# Redesigning a minibinder against a Rhodobacterales methyltransferase

The target is a methyltransferase family protein from Rhodobacterales.

Target sequence: MARVDLVNAYLKEGILEVGGWCVPQLWQTLWPLYQEVGDGPVAEIGVFEGKFLIGLCKTFGTSKKNMATAIDVFDMQQFNLDGAGVGNLEKLQHNLRRQGIQKNHVHYVTADSLALRAPDLAEFLGRTGPAHFFSVDGCHEVVHTVNDIEFAMYVTAPNGIIAVDDYTNANWPGVQEAVARMYLMGNYSFVPLVVTANKLLLCSYSFHDRYLKAVHSYIKTNHPKTQMKKVKRFGFDTLTVMPNHAVWEDLV

Starting minibinder sequence: SLAEAMEEVLEALEEIAELFRALIREMRERGADKKLVNEVINAFMDHEEIMKDTRKLFRRLRRR

The predicted pose of the binder on its target:
Amino acid sequence: MARVDLVNAYLKEGILEVGGWCVPQLWQTLWPLYQEVGDGPVAEIGVFEGKFLIGLCKTFGTSKKNMATAIDVFDMQQFNLDGAGVGNLEKLQHNLRRQGIQKNHVHYVTADSLALRAPDLAEFLGRTGPAHFFSVDGCHEVVHTVNDIEFAMYVTAPNGIIAVDDYTNANWPGVQEAVARMYLMGNYSFVPLVVTANKLLLCSYSFHDRYLKAVHSYIKTNHPKTQMKKVKRFGFDTLTVMPNHAVWEDLV
Amino acid sequence: SLAEAMEEVLEALEEIAELFRALIREMRERGADKKLVNEVINAFMDHEEIMKDTRKLFRRLRRR
């Protein structure tokens, strides 16, 4: 079964069975980016029940060679919703198995991400190599978000992508502030590329023009009902991608 | 207690999410119009976004 068929199957059906929030039309952006970046390790801070991480795993070809890393507080974030003693980690692992992701293809880091330090960066890189995609979806307070983005910038490959969740969510203004602080401090390691599905996607400056064109061309050709607008953010051309949610459109 | 009340809210939201899943499965099994199924899926996605925001809010409240 081709990679695109596995991803489409998850986005149409499997994703609905996993708890959490993730808009399937985000893949109108992620799929062309994957085609540029290629198979490789993926990671997420703030995994919850795995809805987004599973999509990343299926897209980027998670395996023994290209492992996923799930970074979360897991049991400390749980309210015991069902009273059965099932932890958030158990639910994540259940969802991974149900979606065909092998347990030994995922590395679990139980930590408050604020406590991650230089040895943790080295351990990440030594264990999996640099990430091709890193999702920041942890605590949305400014200090946590700055720290999480800094961690992501250190461990993401030069050709990789960083996603910052809730960037456009009016309820969490600290996320936009954290991104602004990174650029006020002069850190342009990764620059704005796409805003879509409540996320800001970042890439290295040297890949920016190439990736912008790839996303624009793919969507223009294959998803013509999706509106796009190019706007400068922090001085960089950034695509705002606004999918039409009235119908599902397969990736090609 | 406050923690217990927050847990009860999250449990209720999850129960609604399961009802959405059952509804979507039933609509697909009956061959409902794909545009209508997508509208229900979009309503479910809105509910899941509320659940996500609620979990994050409750996490902040427990820290304080």
């Amino acid at each position: 079964m081709a990679r695109v068929d596995l991803v489409n199957a998850y986005l149409k059906e499997g994703i609905l069975e996993v708890g959490g929030w993730c808009v399937p039309q985000l893949w109108q952006t992620l799929w062309p980016l994957y085609q540029e970046v290629g198979d490789g390790p993926v990671a997420e801070i703030g995994v919850f029940e795995g809805k987004f991480l599973i999509g990343l795993c299926k897209t980027f070809g998670t395996s023994k060679k290209n492992m996923a890393t799930a970074i979360d507080v897991f049991d400390m974030q749980q309210f015991n919703l069902d009273g059965a003693g099932v932890g958030n980690l158990e639910k994540l692992q259940h969802n991974l198995r149900r979606q065909g992701i092998q347990k030994n293809h995922v590395h679990y880091v139980t930590a408050d991400s604020l406590a991650l330090r230089a040895p943790d960066l080295a351990e990440f890189l030594g264990r999996t190599g640099p990430a091709h995609f890193f999702s920041v979806d942890g605590c949305h307070e400014v200090v946590h978000t700055v720290n999480d983005i800094e961690f992501a910038m250190y461990v993401t490959a030069p050709n990789g992508i960083i996603a910052v969740d809730d960037y456009t969510n009016a309820n969490w203004p600290g996320v936009q502030e954290a991104v602004a602080r990174m650029y006020l401090m002069g850190n342009y390691s990764f620059v704005p590329l796409v805003v879509t599905a409540n996320k800001l996607l970042l890439c290295s400056y040297s890949f920016h023009d190439r990736y912008l064109k790839a996303v624009h061309s793919y969507i223009k050709t294959n998803h013509p009902k999706t509106q796009m607008k190019k706007v400068k953010r922090f001085g960089f051309d950034t695509l705002t991608v606004m999918p039409n949610h009235a119908v599902w459109e397969d990736l090609v | 207690s406050l923690a217990e009340a927050m847990e009860e809210v999250l449990e209720a939201l999850e129960e609604i999410a399961e009802l959405f899943r059952a509804l979507i499965r039933e609509m697909r099994e009956r061959g409902a119009d794909k545009k209508l199924v997508n509208e229900v899926i979009n309503a479910f996605m809105d509910h899941e976004e509320i659940m996500k925001d609620t979990r994050k809010l409750f996490r902040r409240l427990r820290r304080r």

All structures and outcomes here are computed predictions, with no experiment behind them.

## Around the target's W21 and W248

The first design, E7W+E11D+E48M+L57F, ranked far lower than the starting sequence. In the starting complex, E48 on binder helix 2 lay against the target's G20 and W21 and formed a salt bridge with its K51, which uncharged methionine cannot do. E7, on helix 1, rested on the target's F79 and N80. The variant could not be docked reliably, leaving the cause uncertain.

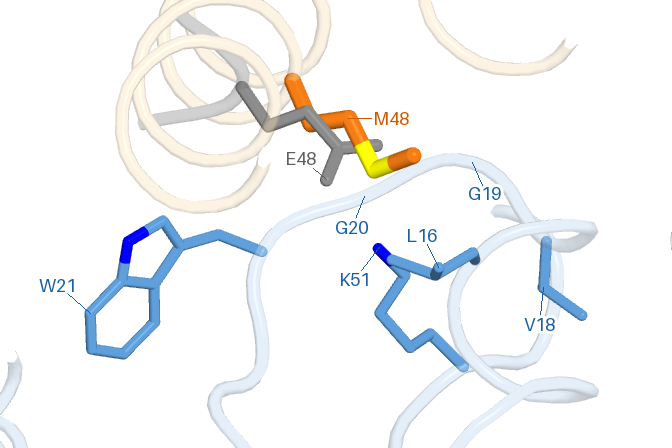
E48M near the target's G20, W21 and K51, with the old side chain gray, the new one orange and target residues blue. Throughout, dashed lines are the polar contacts of just the one model drawn; the text follows the consensus of the predictions, so the two can differ.

I41R+N42D also came out behind in the prediction. On helix 2, R41 kept isoleucine's contact with the target's L16, reached its W248 and hydrogen-bonded to its K12 backbone. D42 still touched the target's H245 but lost asparagine's hydrogen bond to that backbone, perhaps because a carboxylate has no hydrogen to donate.

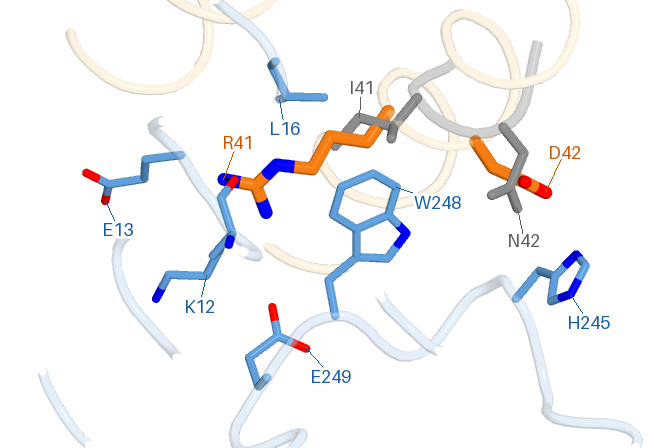
I41R+N42D with the target's K12, L16, H245 and W248.

N38Y+E49F ranked far higher and became the running best. Y38 traded a hydrogen bond to the target's A246 backbone for packing against its W248. F49 stayed on the target's W21 and added contact with its N198. Setting rings against tryptophans plausibly buried more nonpolar surface, outweighing some salt bridges lost by binder K52 and K56, though the substitutions were not tested separately.

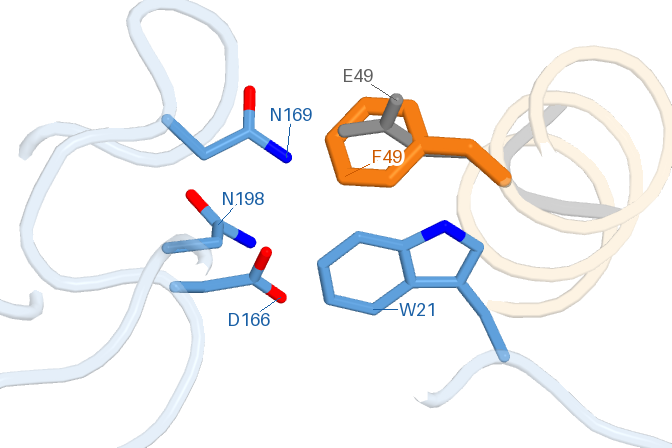
E49F with the target's W21, D166, N169 and N198.

## Helix 2 and the acidic patch

F49N+K52H+R59V+R60L fell far behind the running best. N49 no longer reached the target's N198. K52 had paired with the target's D137 and D165, whereas the shorter, mostly neutral histidine settled against W21 and hydrogen-bonded to D166. V59 gave up a salt bridge with the target's D75. Losing both a ring and complementary charges probably contributed.

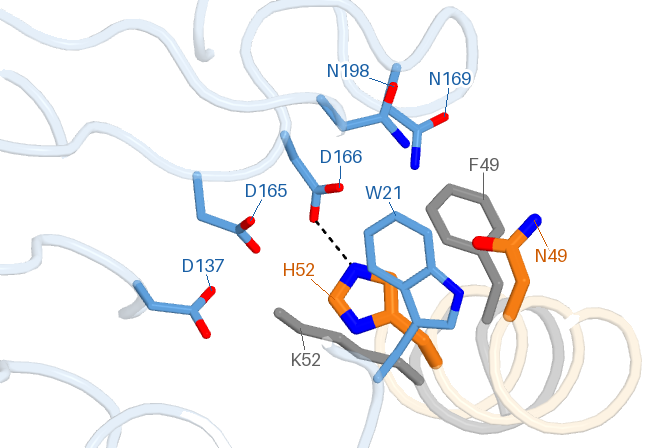
K52H and F49N with the target's W21, D137, D165, D166 and N198.

E14D+R28K+D46A+D53N was computed to be unfavorable. Binder positions 14 and 46 made no lasting contact before or after, and K28 exchanged a hydrogen bond to the target's K12 backbone for a salt bridge with its E13. D53 had hydrogen-bonded to the target's N169, N171 and W172, but N53 held only N169. That network may have been worth more than relief from the like charge of the target's D166.

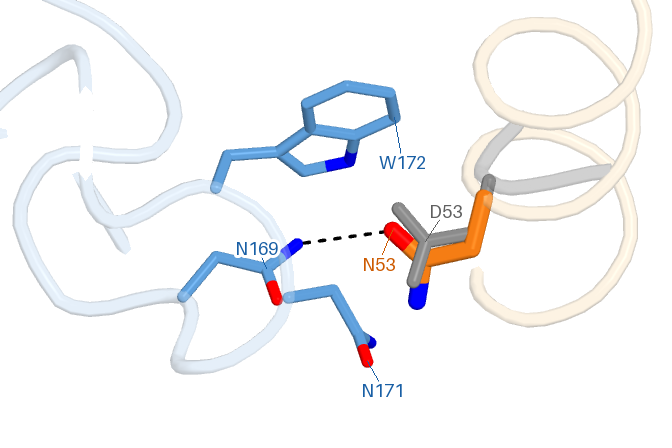
D53N with the target's N169, N171 and W172.

R25Y+Y38V+E48N+L57W ranked far lower. It removed the charges that had paired binder R25 with the target's E17 and binder E48 with its K51, along with the ring on the target's W248. No dependable pose emerged to show which loss mattered.

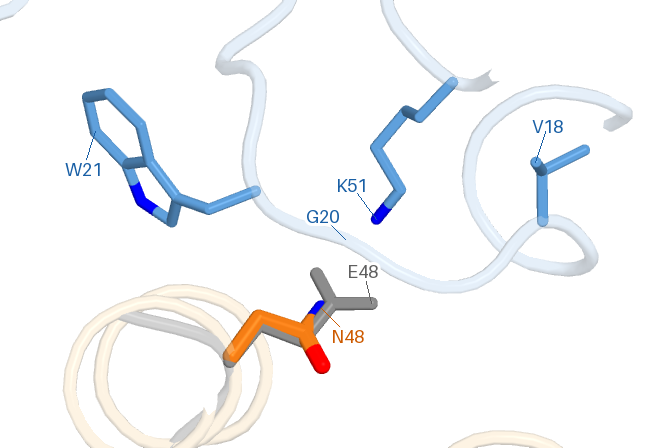
E48N, with the variant overlaid on the earlier design's pose, near the target's G20, W21 and K51.

Y38D+K52S came out behind. D38 only grazed the target's W248, and S52 lost the salt bridges to its D137 and D165. Binder K56 picked up D165, apparently without making up for the two shortened side chains.

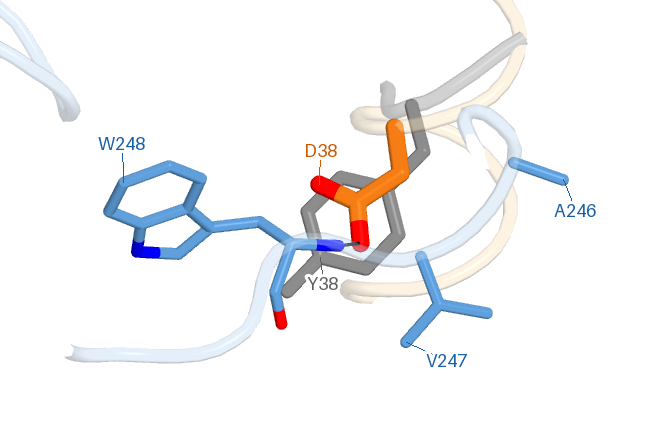
Y38D with the target's A246, V247 and W248.

## The target's K12–E17 helix and its neighbors

E14Y+R21T+F49I+R59V ranked far below the running best. On helix 1, R21 had leaned on the target's E17 and hydrogen-bonded to its L16 backbone, a reach threonine probably lacks. The design also gave up the ring at binder position 49, but its placement was too uncertain to assign a cause.

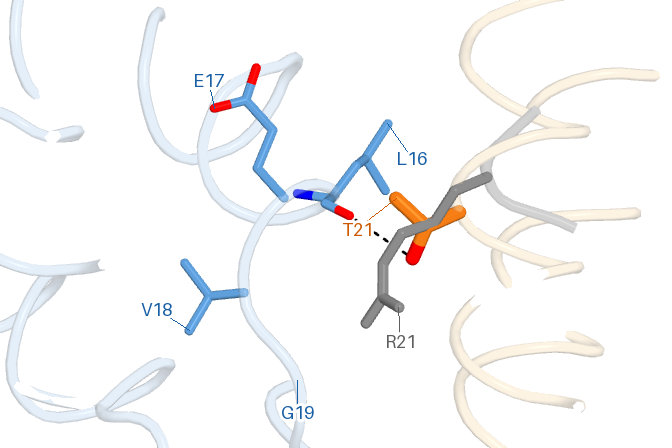
R21T with the target's L16, E17, V18 and G19.

R28K+I41R+M45N+H47F came out ahead and became the running best. K28 paired with the target's E13, while R41 hydrogen-bonded to its K12 backbone and lay along L16 and W248. M45 had packed against the target's V23 and P24, with a backbone hydrogen bond to W21; N45 instead hydrogen-bonded to W21 and the C22 backbone. F47 had no persistent target contact.

These polar pairings may explain the gain, but none was isolated. R28K and I41R had each appeared in a lower-ranked design, a reminder that a group's outcome says little about any one member.

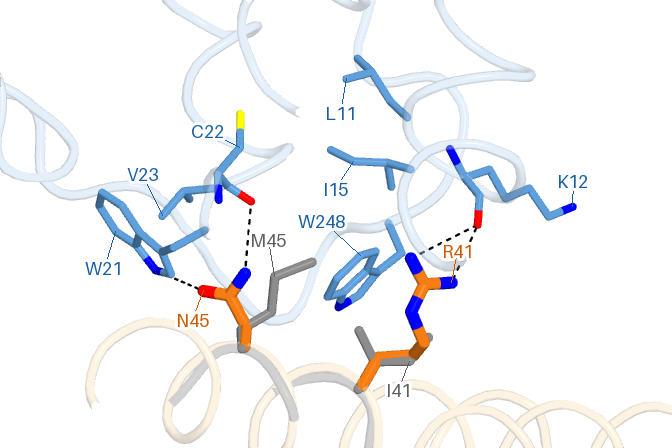
M45N and I41R with the target's K12, W21, C22, V23 and W248.

Against this new running best, R41L+N42Q was computed to be unfavorable. L41 kept the target's W248 but lost its L16 and the K12 backbone bond. Q42 still touched the target's H245 and W248, yet hydrogen-bonded to neither as N42 had, suggesting that the amide's reach mattered.

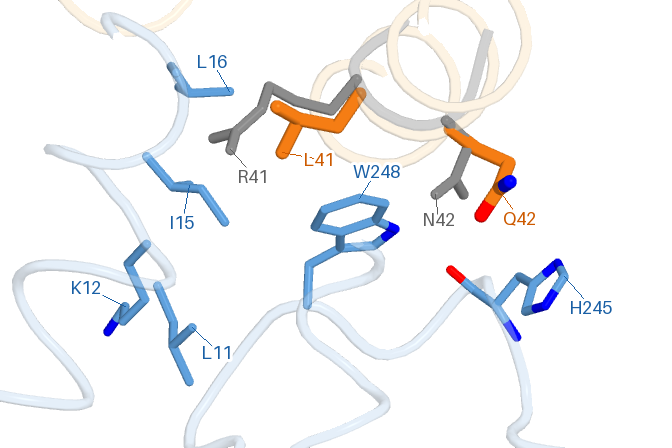
N42Q and R41L with the target's K12, L16, H245 and W248.

## Along the length of helix 2

I24E+Y38W+F49V+K56R ranked far lower. It put a charge where binder I24 had touched the target's L16, removed the hydroxyl of Y38, which by now hydrogen-bonded to the target's E249, and shrank F49. K56 had lain against the target's H140 and W172 and paired with its D166. Without a credible pose, arginine's fit there remained unknown.

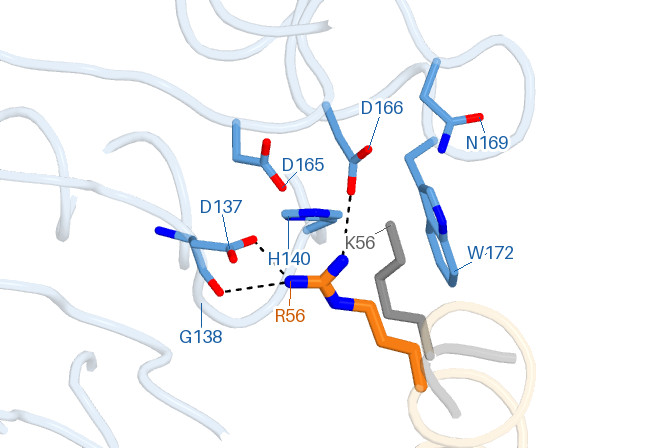
K56R with the target's H140, D166 and W172.

R41M+E48D+D53T+R55Y came out far behind. M41 preserved the packing but not the bond to the target's K12 backbone, and T53 lost the hydrogen bonds to its N169, N171 and W172. D48 kept the salt bridge to the target's K51, and Y55 stayed on its F48 while gaining a hydrogen bond to N88. Positions 41 and 53 thus seemed the likelier culprits.

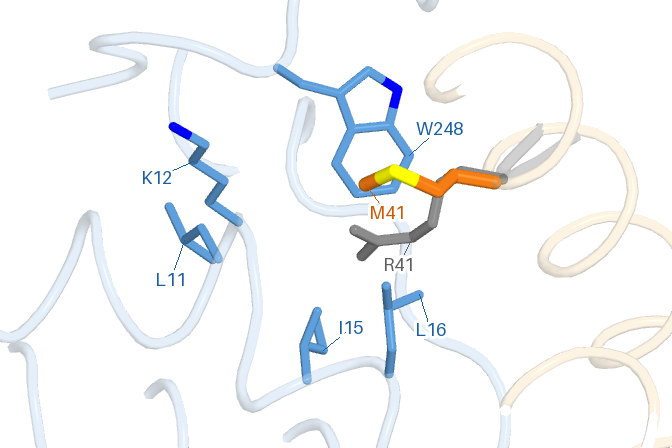
R41M with the target's K12, L16 and W248.

R41H+F49A+D53H+R55Q was likewise computed to be strongly unfavorable. H41 missed the target's K12 backbone, A49 lost its N198, and H53 kept a hydrogen bond only to its W172. Q55 remained on the target's F48. Staying in contact was apparently not enough without the specific polar pairings and the ring.

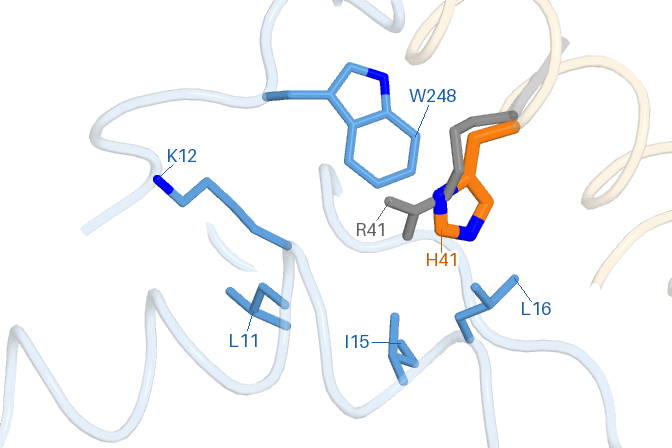
R41H with the target's K12, L16 and W248.

E48W+R55M ranked far lower too. Binder E48 had fitted against the target's W21 while pairing with its K51, and R55 had rested on the target's F48. A bulky, neutral tryptophan may have crowded this spot, although no trustworthy complex was available to check.

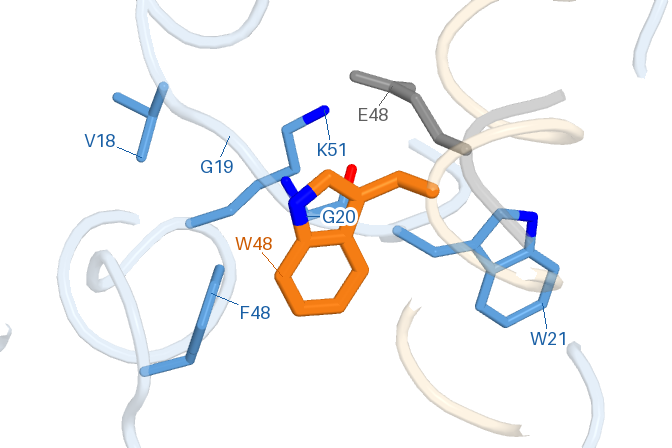
E48W with the target's G20, W21, F48 and K51.

## The binder's C-terminal end

R60Y+R62M ranked about level with the running best, which was retained. Y60 stayed on the target's W172 but lost the salt bridge to its E141, and M62 rested on its F79 as arginine had. Packing therefore seemed more important than charge here.

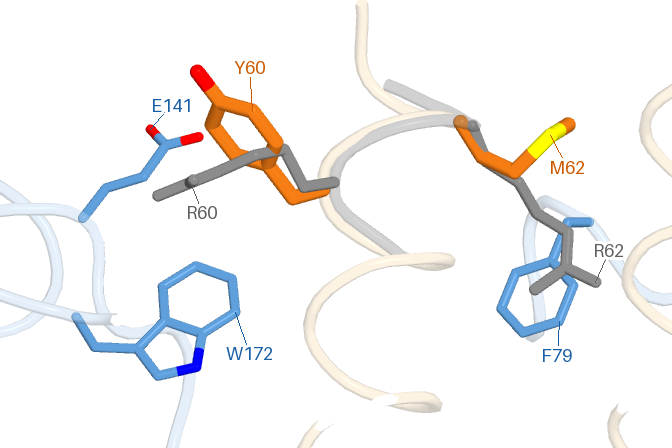
R60Y+R62M with the target's F79, E141 and W172.

R25Y+F44I+K56N+R63Q came out far behind. Y25 lost the salt bridge to the target's E17, and I44 no longer reached its L16. N56 kept the target's W172 but lost H140 and the D166 salt bridge. R63 had been only marginally engaged, so the other substitutions probably mattered more.

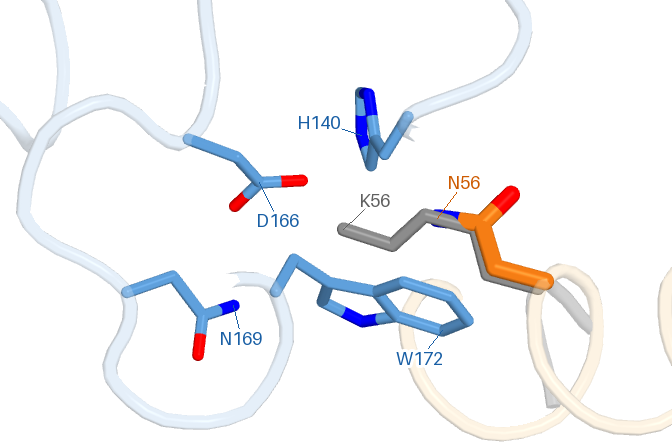
K56N with the target's H140, D166 and W172.

## What the predictions favor

The best design carried N38Y+E49F and R28K+I41R+M45N+H47F. It ranked far higher than the start, with a confidently predicted interface.

Final sequence: SLAEAMEEVLEALEEIAELFRALIREMKERGADKKLVYEVRNAFNDFEFIMKDTRKLFRRLRRR

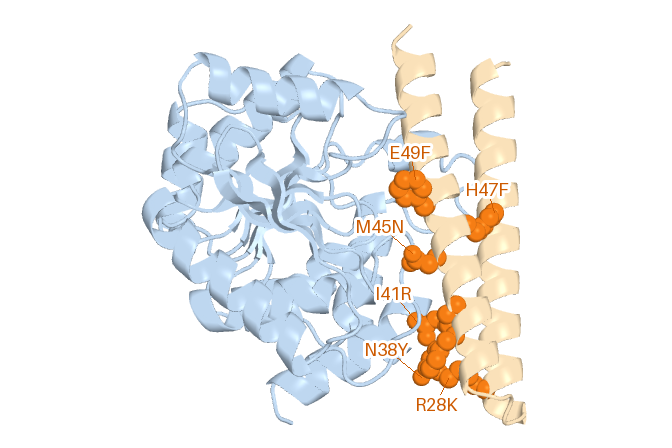
The final complex, with the target pale blue, the binder pale orange and side chains that differ from the start as orange spheres.

The predictions favor aromatic binder residues against the target's nonpolar side chains: Y38 on W248, F49 on W21 and F44 on L16. They also favor complementary charges, with binder K52 and K56 facing the target's D137, D165 and D166, R25 and K28 facing its E17 and E13, and E48 facing its K51.

Elsewhere they favor well-placed hydrogen bonds: binder R21 and R41 to the target's L16 and K12 backbones, N42 to its H245 and W248, N45 to its W21 and C22, and D53 to its N169, N171 and W172. Binder positions 60 and 62 tolerated large uncharged replacements.

Because substitutions came in groups, these preferences are inferences. On that basis, the predictions argue against shrinking the rings at binder positions 38 and 49, removing the charge at 48, 52 or 56, and replacing R41, N42 or D53 with side chains that touch the target but lose their hydrogen bonds.